Side-chain preferences of a nanobody against a helical face of FlaF

An arginine stands among the largely nonpolar side chains of one helical face of FlaF, a flagellar protein from Methylobacterium. The nanobody examined here is modelled against that face. All structures and binding outcomes below are predicted by computation, and none has been measured.

The target sequence is: MSYGASAYAKVSQTALSPREAEAAVLIKAASRLQAVQADWENQKGGLPEALNFNQKVWTIIAGAATAPESPLPEPIKTSIAQLSVFVFRRMIDTLIEPSAEKLSALISINHNIAAGLRT

The starting nanobody is: EVQLQASGGGFVQPGGSLRLSCAASGATFSPYAEGWFRQAPGKEREFVSAIIYDGTTTHYYADSVKGRFTISRDNSKNTVYLQMNSLRAEDTATYYCAWLLRISPYIMQMYWGQGTQVTVSS

Co-folded model of the target and the binder:
């Protein structure tokens, strides 16, 4: 919903740009993964839900970035497209064989993409 | 639009067999992964078996089921099966099928079935 052309137009009329909105949701997804990673023994029961939330965020981000009308610079579009495949693959790998260490790359990718969207 | 229908659960005695089916319907499919998870009361959902399609076709099994369970696919019916032999009480759980489908060159989507109950009891 928030990543169509209409959604971008509404956000640009406020203090929060479409890029800022996308960055915020990426950070939220990373925070949920960090919470599981930080206390693995007590929080790993929430791993499937945290991964699913991140997958939904990336479905939206990658869909918007790879749309023909995307205003993003080509290097950023390419990075998002390549990283989205890695994110989906890491998600299923982590569901098959869970470990806290596997979450680090997902968290870092979200932070890096969010930072790139804010510049 | 993509819907997964899991079936084939039931009551069985230890040492018995059951065959679970997970049929997919909806839009055209390009699966990256398909498989089964299970959840017993009071326990976390755990991986059972999967087929991964990443250049090659690889079958995976949890250690607890290896040698007893076999995952297979019928391409003509768009259905994945889990043949469960030599069933034990610890196999009692709700079994969920899951598919990770490539819906565009850059996007994959995870789909879950509703689950089917398997009860192994004397």
């Amino acid at each position: 919903m928030s990543y169509g052309a209409s959604a971008y137009a509404k956000v640009s009329q406020t203090a929060l740009s479409p890029r800022e909105a996308e960055a915020a949701v990426l950070i939220k997804a990373a925070s949920r993964l960090q919470a599981v990673q930080a206390d693995w023994e007590n929080q790993k029961g929430g791993l499937p839900e945290a991964l699913n939330f991140n997958q939904k965020v990336w479905t939206i981000i990658a869909g918007a970035a790879t749309a023909p009308e995307s205003p993003l610079p080509e290097p950023i579009k390419t990075s998002i497209a390549q990283l989205s495949v890695f994110v989906f693959r890491r998600m299923i790998d982590t569901l098959i064989e869970p470990s806290a260490e596997k979450l680090s790359a997902l968290i870092s990718i979200n932070h890096n993409i969010a930072a790139g969207l804010r510049t | 639009e993509v819907q997964l229908q899991a079936s084939g659960g039931g009551f069985v005695q230890p040492g018995g067999s059951l065959r679970l089916s997970c049929a997919a319907s909806g839009a055209t499919f390009s699966p990256y992964a398909e498989g089964w998870f299970r959840q017993a009361p009071g326990k976390e959902r755990e991986f059972v078996s999967a087929i991964i399609y990443d250049g090659t076709t690889t079958h995976y099994y949890a250690d607890s089921v290896k040698g007893r369970f076999t995952i297979s696919r019928d391409n003509s019916k768009n259905t994945v099966y889990l043949q469960m032999n030599s069933l034990r009480a610890e196999d009692t759980a709700t079994y969920y099928c899951a598919w990770l489908l490539r819906i565009s060159p850059y996007i994959m989507q995870m789909y879950w079935g509703q689950g089917t109950q398997v009860t192994v009891s004397s």

Numbering runs sequentially along each chain, without an antibody scheme. Every substitution is made in the nanobody and compared with the incumbent, the best design so far.

The first design changes Asp54 to Pro in CDR2, where the aspartate forms a salt bridge with FlaF Arg89. It is predicted to bind much more weakly, and no reliable complex emerges. Proline cannot pair with the arginine and may also distort the loop.

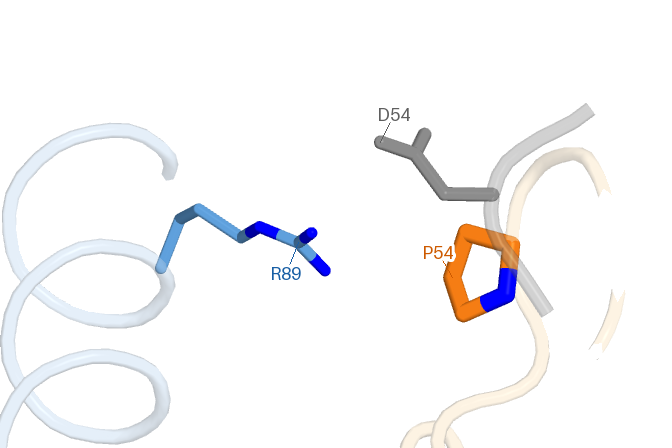
Asp54 to Pro near FlaF Arg89, with the old side chain gray, the new one orange and target residues blue. Throughout, dashed lines are the polar contacts of just the one model drawn; some don't hold up in repeat predictions, and the text doesn't count them.

Ile103 to Leu alters a CDR3 residue that has no consistent contact with the target. This design is predicted to bind more tightly and becomes the incumbent. The leucine makes no lasting contact either, although the backbone of nanobody Met110 gains a hydrogen bond to FlaF Gln55. The effect may be indirect, through the shape of the loop.

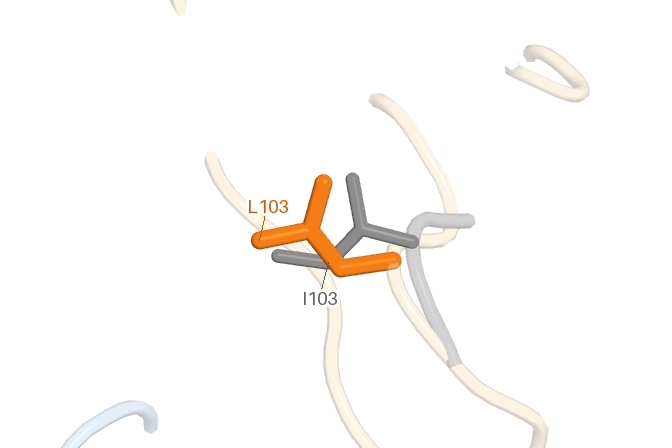
Ile103 to Leu, with no target residue near enough to draw.

Asp54 to Tyr places an aromatic ring where the carboxylate meets FlaF Arg89. Much weaker binding is predicted, with no dependable placement on the target. Aromatic rings can stack against arginine, but here that apparently cannot replace the charge pair.

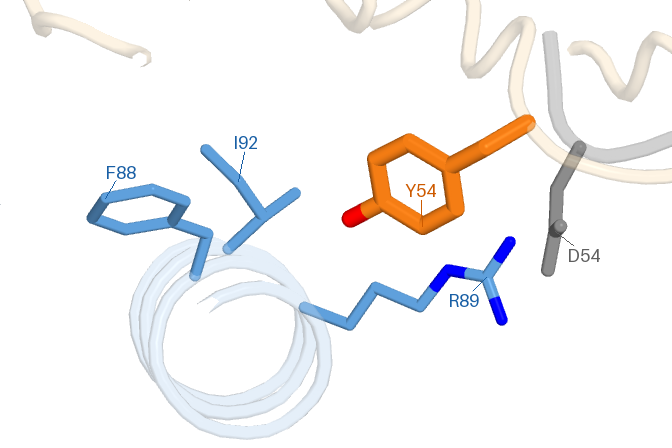
Asp54 to Tyr beside FlaF Phe88, Arg89 and Ile92.

Asp54 to Trp exchanges the same partner of FlaF Arg89 for a still larger ring. The design is predicted to bind far more weakly, and its position is uncertain. Proline, tyrosine and tryptophan all lack the negative charge, which suggests that the salt bridge is what matters.

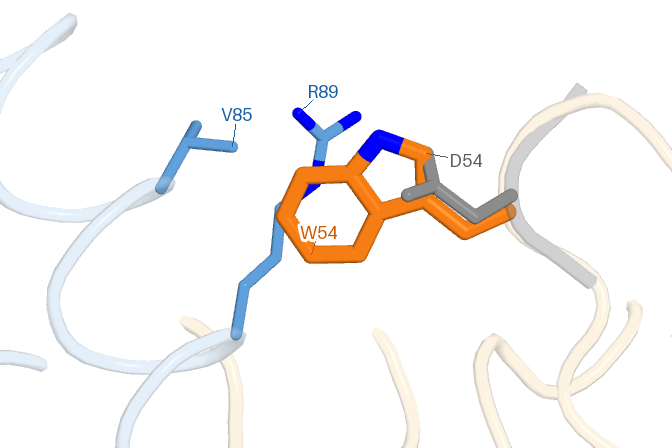
Asp54 to Trp, overlaid on the incumbent's pose, with FlaF Val85 and Arg89.

In CDR3, Tyr106 to Glu replaces a residue that rests on FlaF Thr66 and Ala81 and hydrogen-bonds through its backbone to Ser84. Predicted binding is much weaker, and no convincing complex forms. Glutamate probably covers these small, uncharged residues poorly, and its charge would be costly to bury.

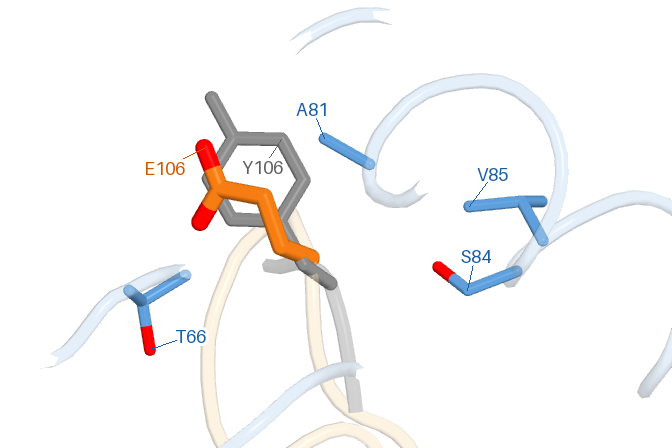
Tyr106 to Glu with FlaF Thr66, Ala81, Ser84 and Val85.

Met110 to Phe changes a CDR3 residue that lies against FlaF Met91 and makes the backbone hydrogen bond to Gln55. The result is predicted to bind more weakly. The ring reaches FlaF Gln55, Ile92 and Leu95, but the hydrogen bond disappears, and both this position and nanobody Leu100 lose touch with Met91. A rigid ring may displace the loop where a flexible chain adapts.

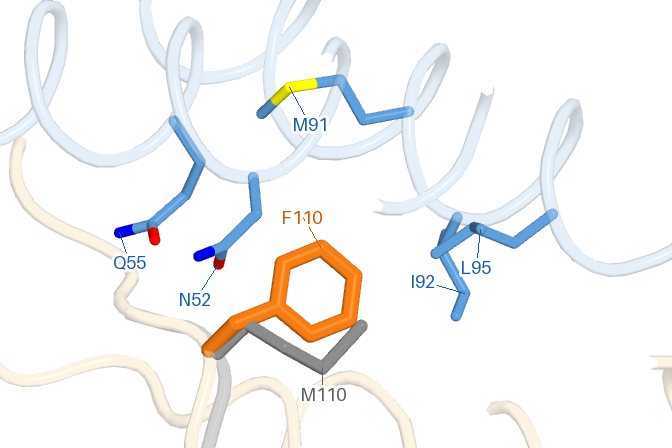
Met110 to Phe among FlaF Asn52, Gln55, Met91, Ile92 and Leu95.

Tyr32 to Ile removes a CDR1 ring that leans on FlaF Arg89 and Ile92. This design is predicted to bind much more weakly and has no well-defined pose. A short, branched side chain probably cannot span both residues as the flat ring does.

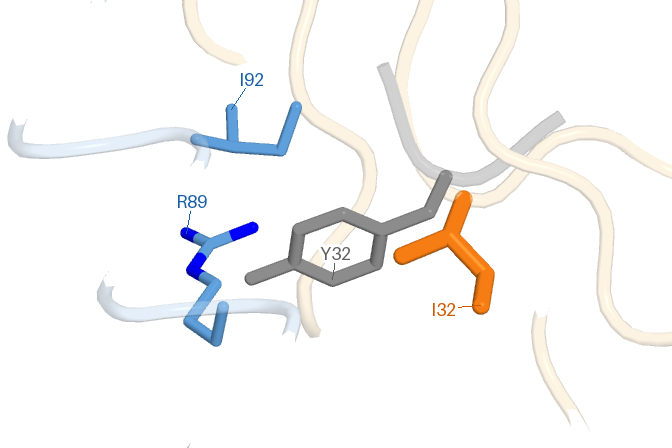
Tyr32 to Ile next to FlaF Arg89 and Ile92.

Ile107 to His alters the CDR3 side chain that sits over FlaF Thr59, Ala62 and Gly63. Far weaker binding is predicted, without a trustworthy complex. These small residues let the loop approach the helix closely, likely leaving little room for a polar ring.

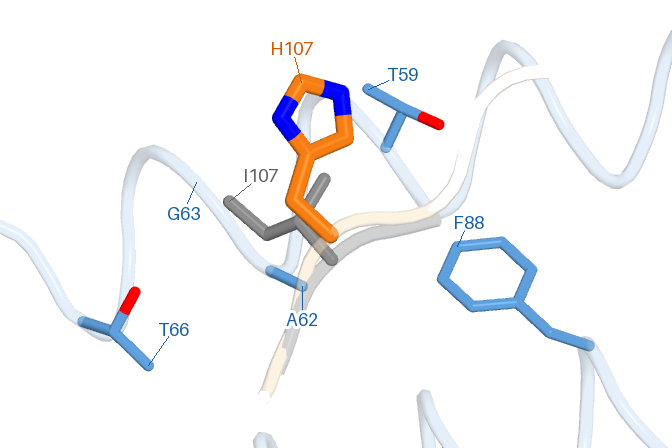
Ile107 to His with FlaF Thr59, Ala62, Gly63, Thr66 and Phe88.

Ile107 to Val shortens that side chain by one carbon over the same three target residues. The design is predicted to bind much more tightly and takes over as the incumbent, with Leu103 retained. Valine keeps FlaF Thr59 and Ala62 but gives up Gly63, while nanobody Gln109 now meets Thr59. The smaller nonpolar group seems to let the loop seat better, consistent with the histidine result.

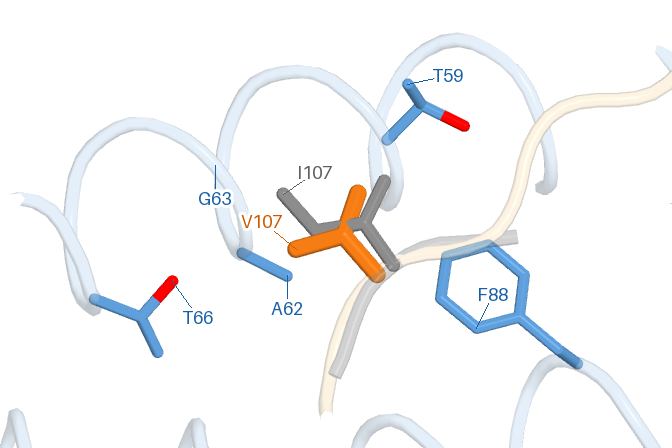
Ile107 to Val with FlaF Thr59, Ala62, Gly63, Thr66 and Phe88.

In CDR2, Ile52 to Thr modifies a residue that presses against FlaF Ile96. It is predicted to bind more weakly. Threonine only grazes Ile96, and although nanobody Ala50 comes into contact there, this apparently does not make up for the lost hydrocarbon surface.

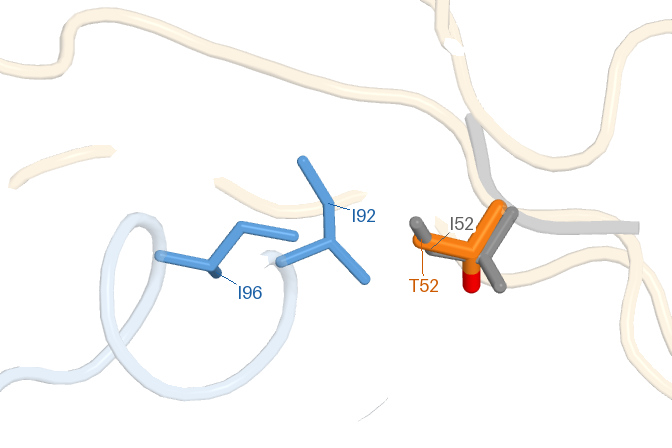
Ile52 to Thr near FlaF Ile92 and Ile96.

Ala33 to Ile enlarges a CDR1 residue that touches FlaF Ile92. The prediction is for much weaker binding, with no settled pose. The methyl group probably fills the available space already, so added bulk would crowd the interface or the nanobody itself.

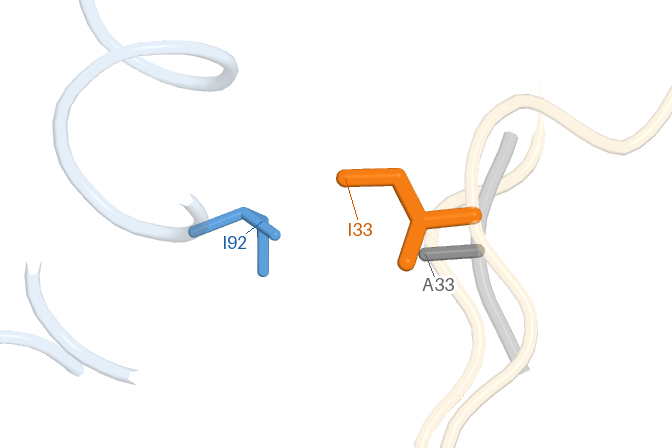
Ala33 to Ile facing FlaF Ile92.

Tyr32 to Glu replaces the ring that, in the incumbent, lies against FlaF Arg89 and Ile92 and also hydrogen-bonds to the arginine. This design is predicted to bind far more weakly. Glutamate forms a salt bridge with Arg89 but loses Ile92. Elsewhere, nanobody Ala50 meets FlaF Ile96, and nanobody Arg102 comes near the like-charged Arg89. Together with the isoleucine variant, this suggests that the ring's broad packing is worth more than an added charge pair.

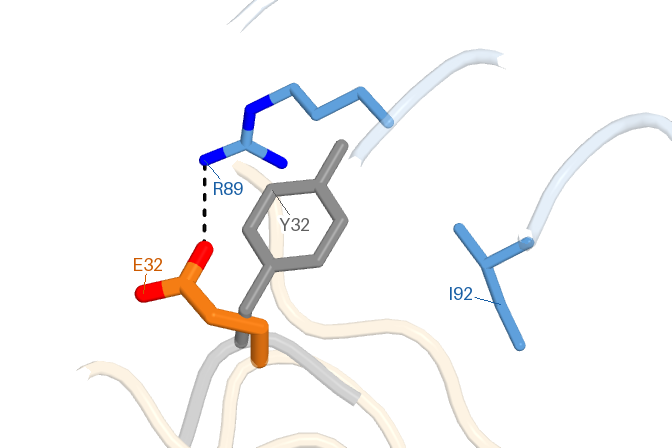
Tyr32 to Glu next to FlaF Arg89 and Ile92.

Ile52 to Trp puts a large ring in place of the side chain that contacts FlaF Ile96. Binding is predicted to be much weaker, and the complex cannot be modelled with confidence. Since threonine also falls short, the position appears to need a nonpolar group of moderate size.

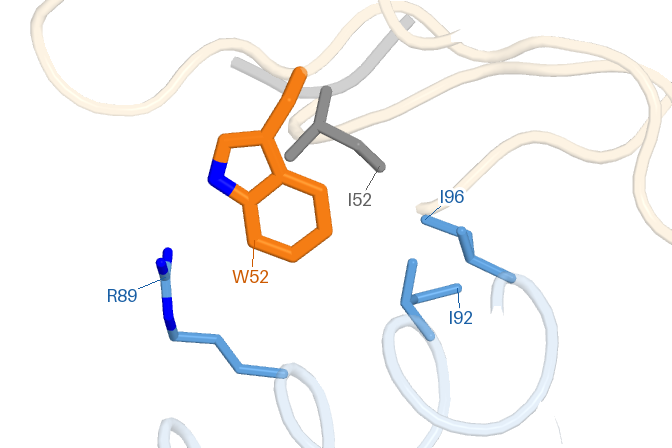
Ile52 to Trp with FlaF Arg89, Ile92 and Ile96.

Pro105 to Arg changes a CDR3 residue that only brushes FlaF Val85. The design is predicted to bind much more weakly. Arginine makes the same marginal contact, so the contacts do not explain the loss. Proline may help hold the loop in shape.

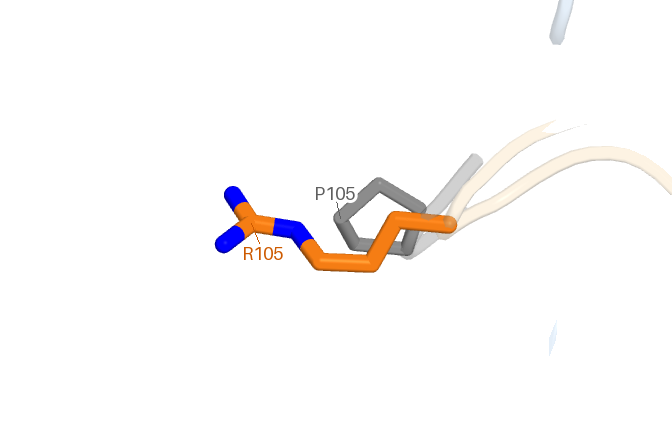
Pro105 to Arg, with no target residue near enough to draw.

Leu100 to Asp introduces a charge into CDR3 where the leucine lies on FlaF Ile92. Far weaker binding is predicted, and no credible pose is found. Burying a carboxylate against this nonpolar surface is likely to be costly.

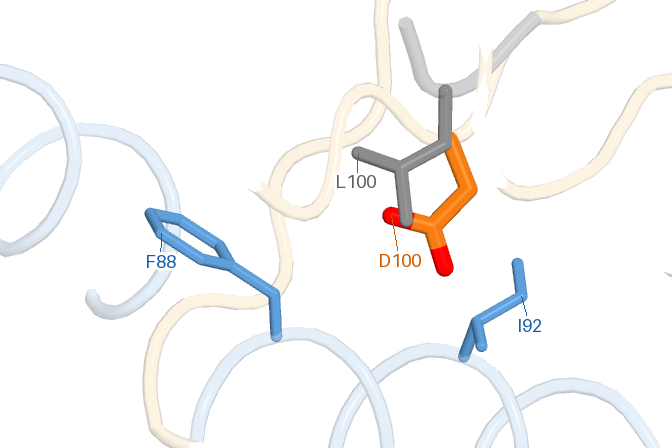
Leu100 to Asp, overlaid on the incumbent's pose, with FlaF Phe88 and Ile92.

Leu100 to Met offers a longer, unbranched chain at the same contact with FlaF Ile92. It is predicted to bind more tightly and becomes the incumbent. Methionine keeps Ile92 and adds FlaF Phe88. Nanobody Met110 also gains Ile92, while Tyr32 loses its hydrogen bond to FlaF Arg89. Fuller nonpolar packing probably outweighs that loss.

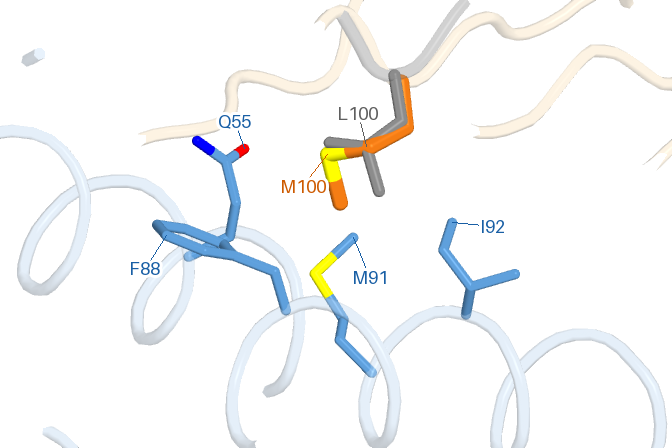
Leu100 to Met among FlaF Gln55, Phe88, Met91 and Ile92.

The best design overall combines Ile103 to Leu, Ile107 to Val and Leu100 to Met. It has a confidently modelled interface and is predicted to bind much more tightly than the starting nanobody.

Its sequence is: EVQLQASGGGFVQPGGSLRLSCAASGATFSPYAEGWFRQAPGKEREFVSAIIYDGTTTHYYADSVKGRFTISRDNSKNTVYLQMNSLRAEDTATYYCAWMLRLSPYVMQMYWGQGTQVTVSS

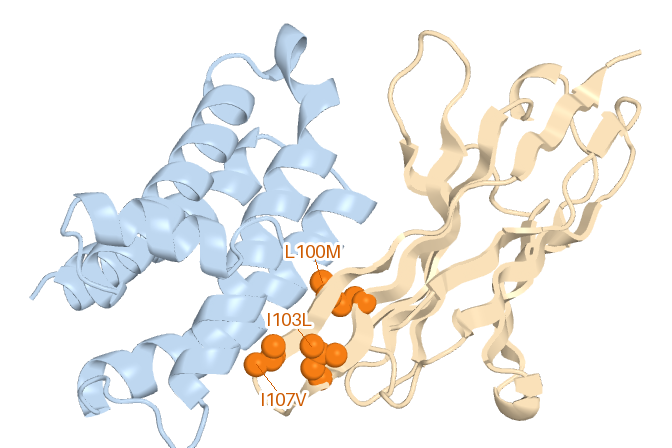
The final complex, with FlaF pale blue, the nanobody pale orange and the substituted side chains as orange spheres.

On this face of FlaF, the predictions favor closely fitted nonpolar side chains around a single salt bridge. Target Arg89 is best met by the binder's Asp54, with the ring of Tyr32 alongside. The target's Phe88, Ile92, Leu95 and Ile96 suit flexible methionines at binder positions 100 and 110, a small alanine at 33 and a medium-sized isoleucine at 52. Framework residues Phe37, Phe47 and Tyr60 also cover this patch, though they are untested.

In CDR3, the predictions favor Tyr106 over the target's Thr66 and Ala81, and a compact valine at 107 over its Thr59 and Ala62. Leu103 and Pro105 are preferred despite little direct contact. They disfavor losing the charge at 54 or the ring at 32, placing acids at 32, 100 or 106, and adding bulk at 33, 52, 107 or 110.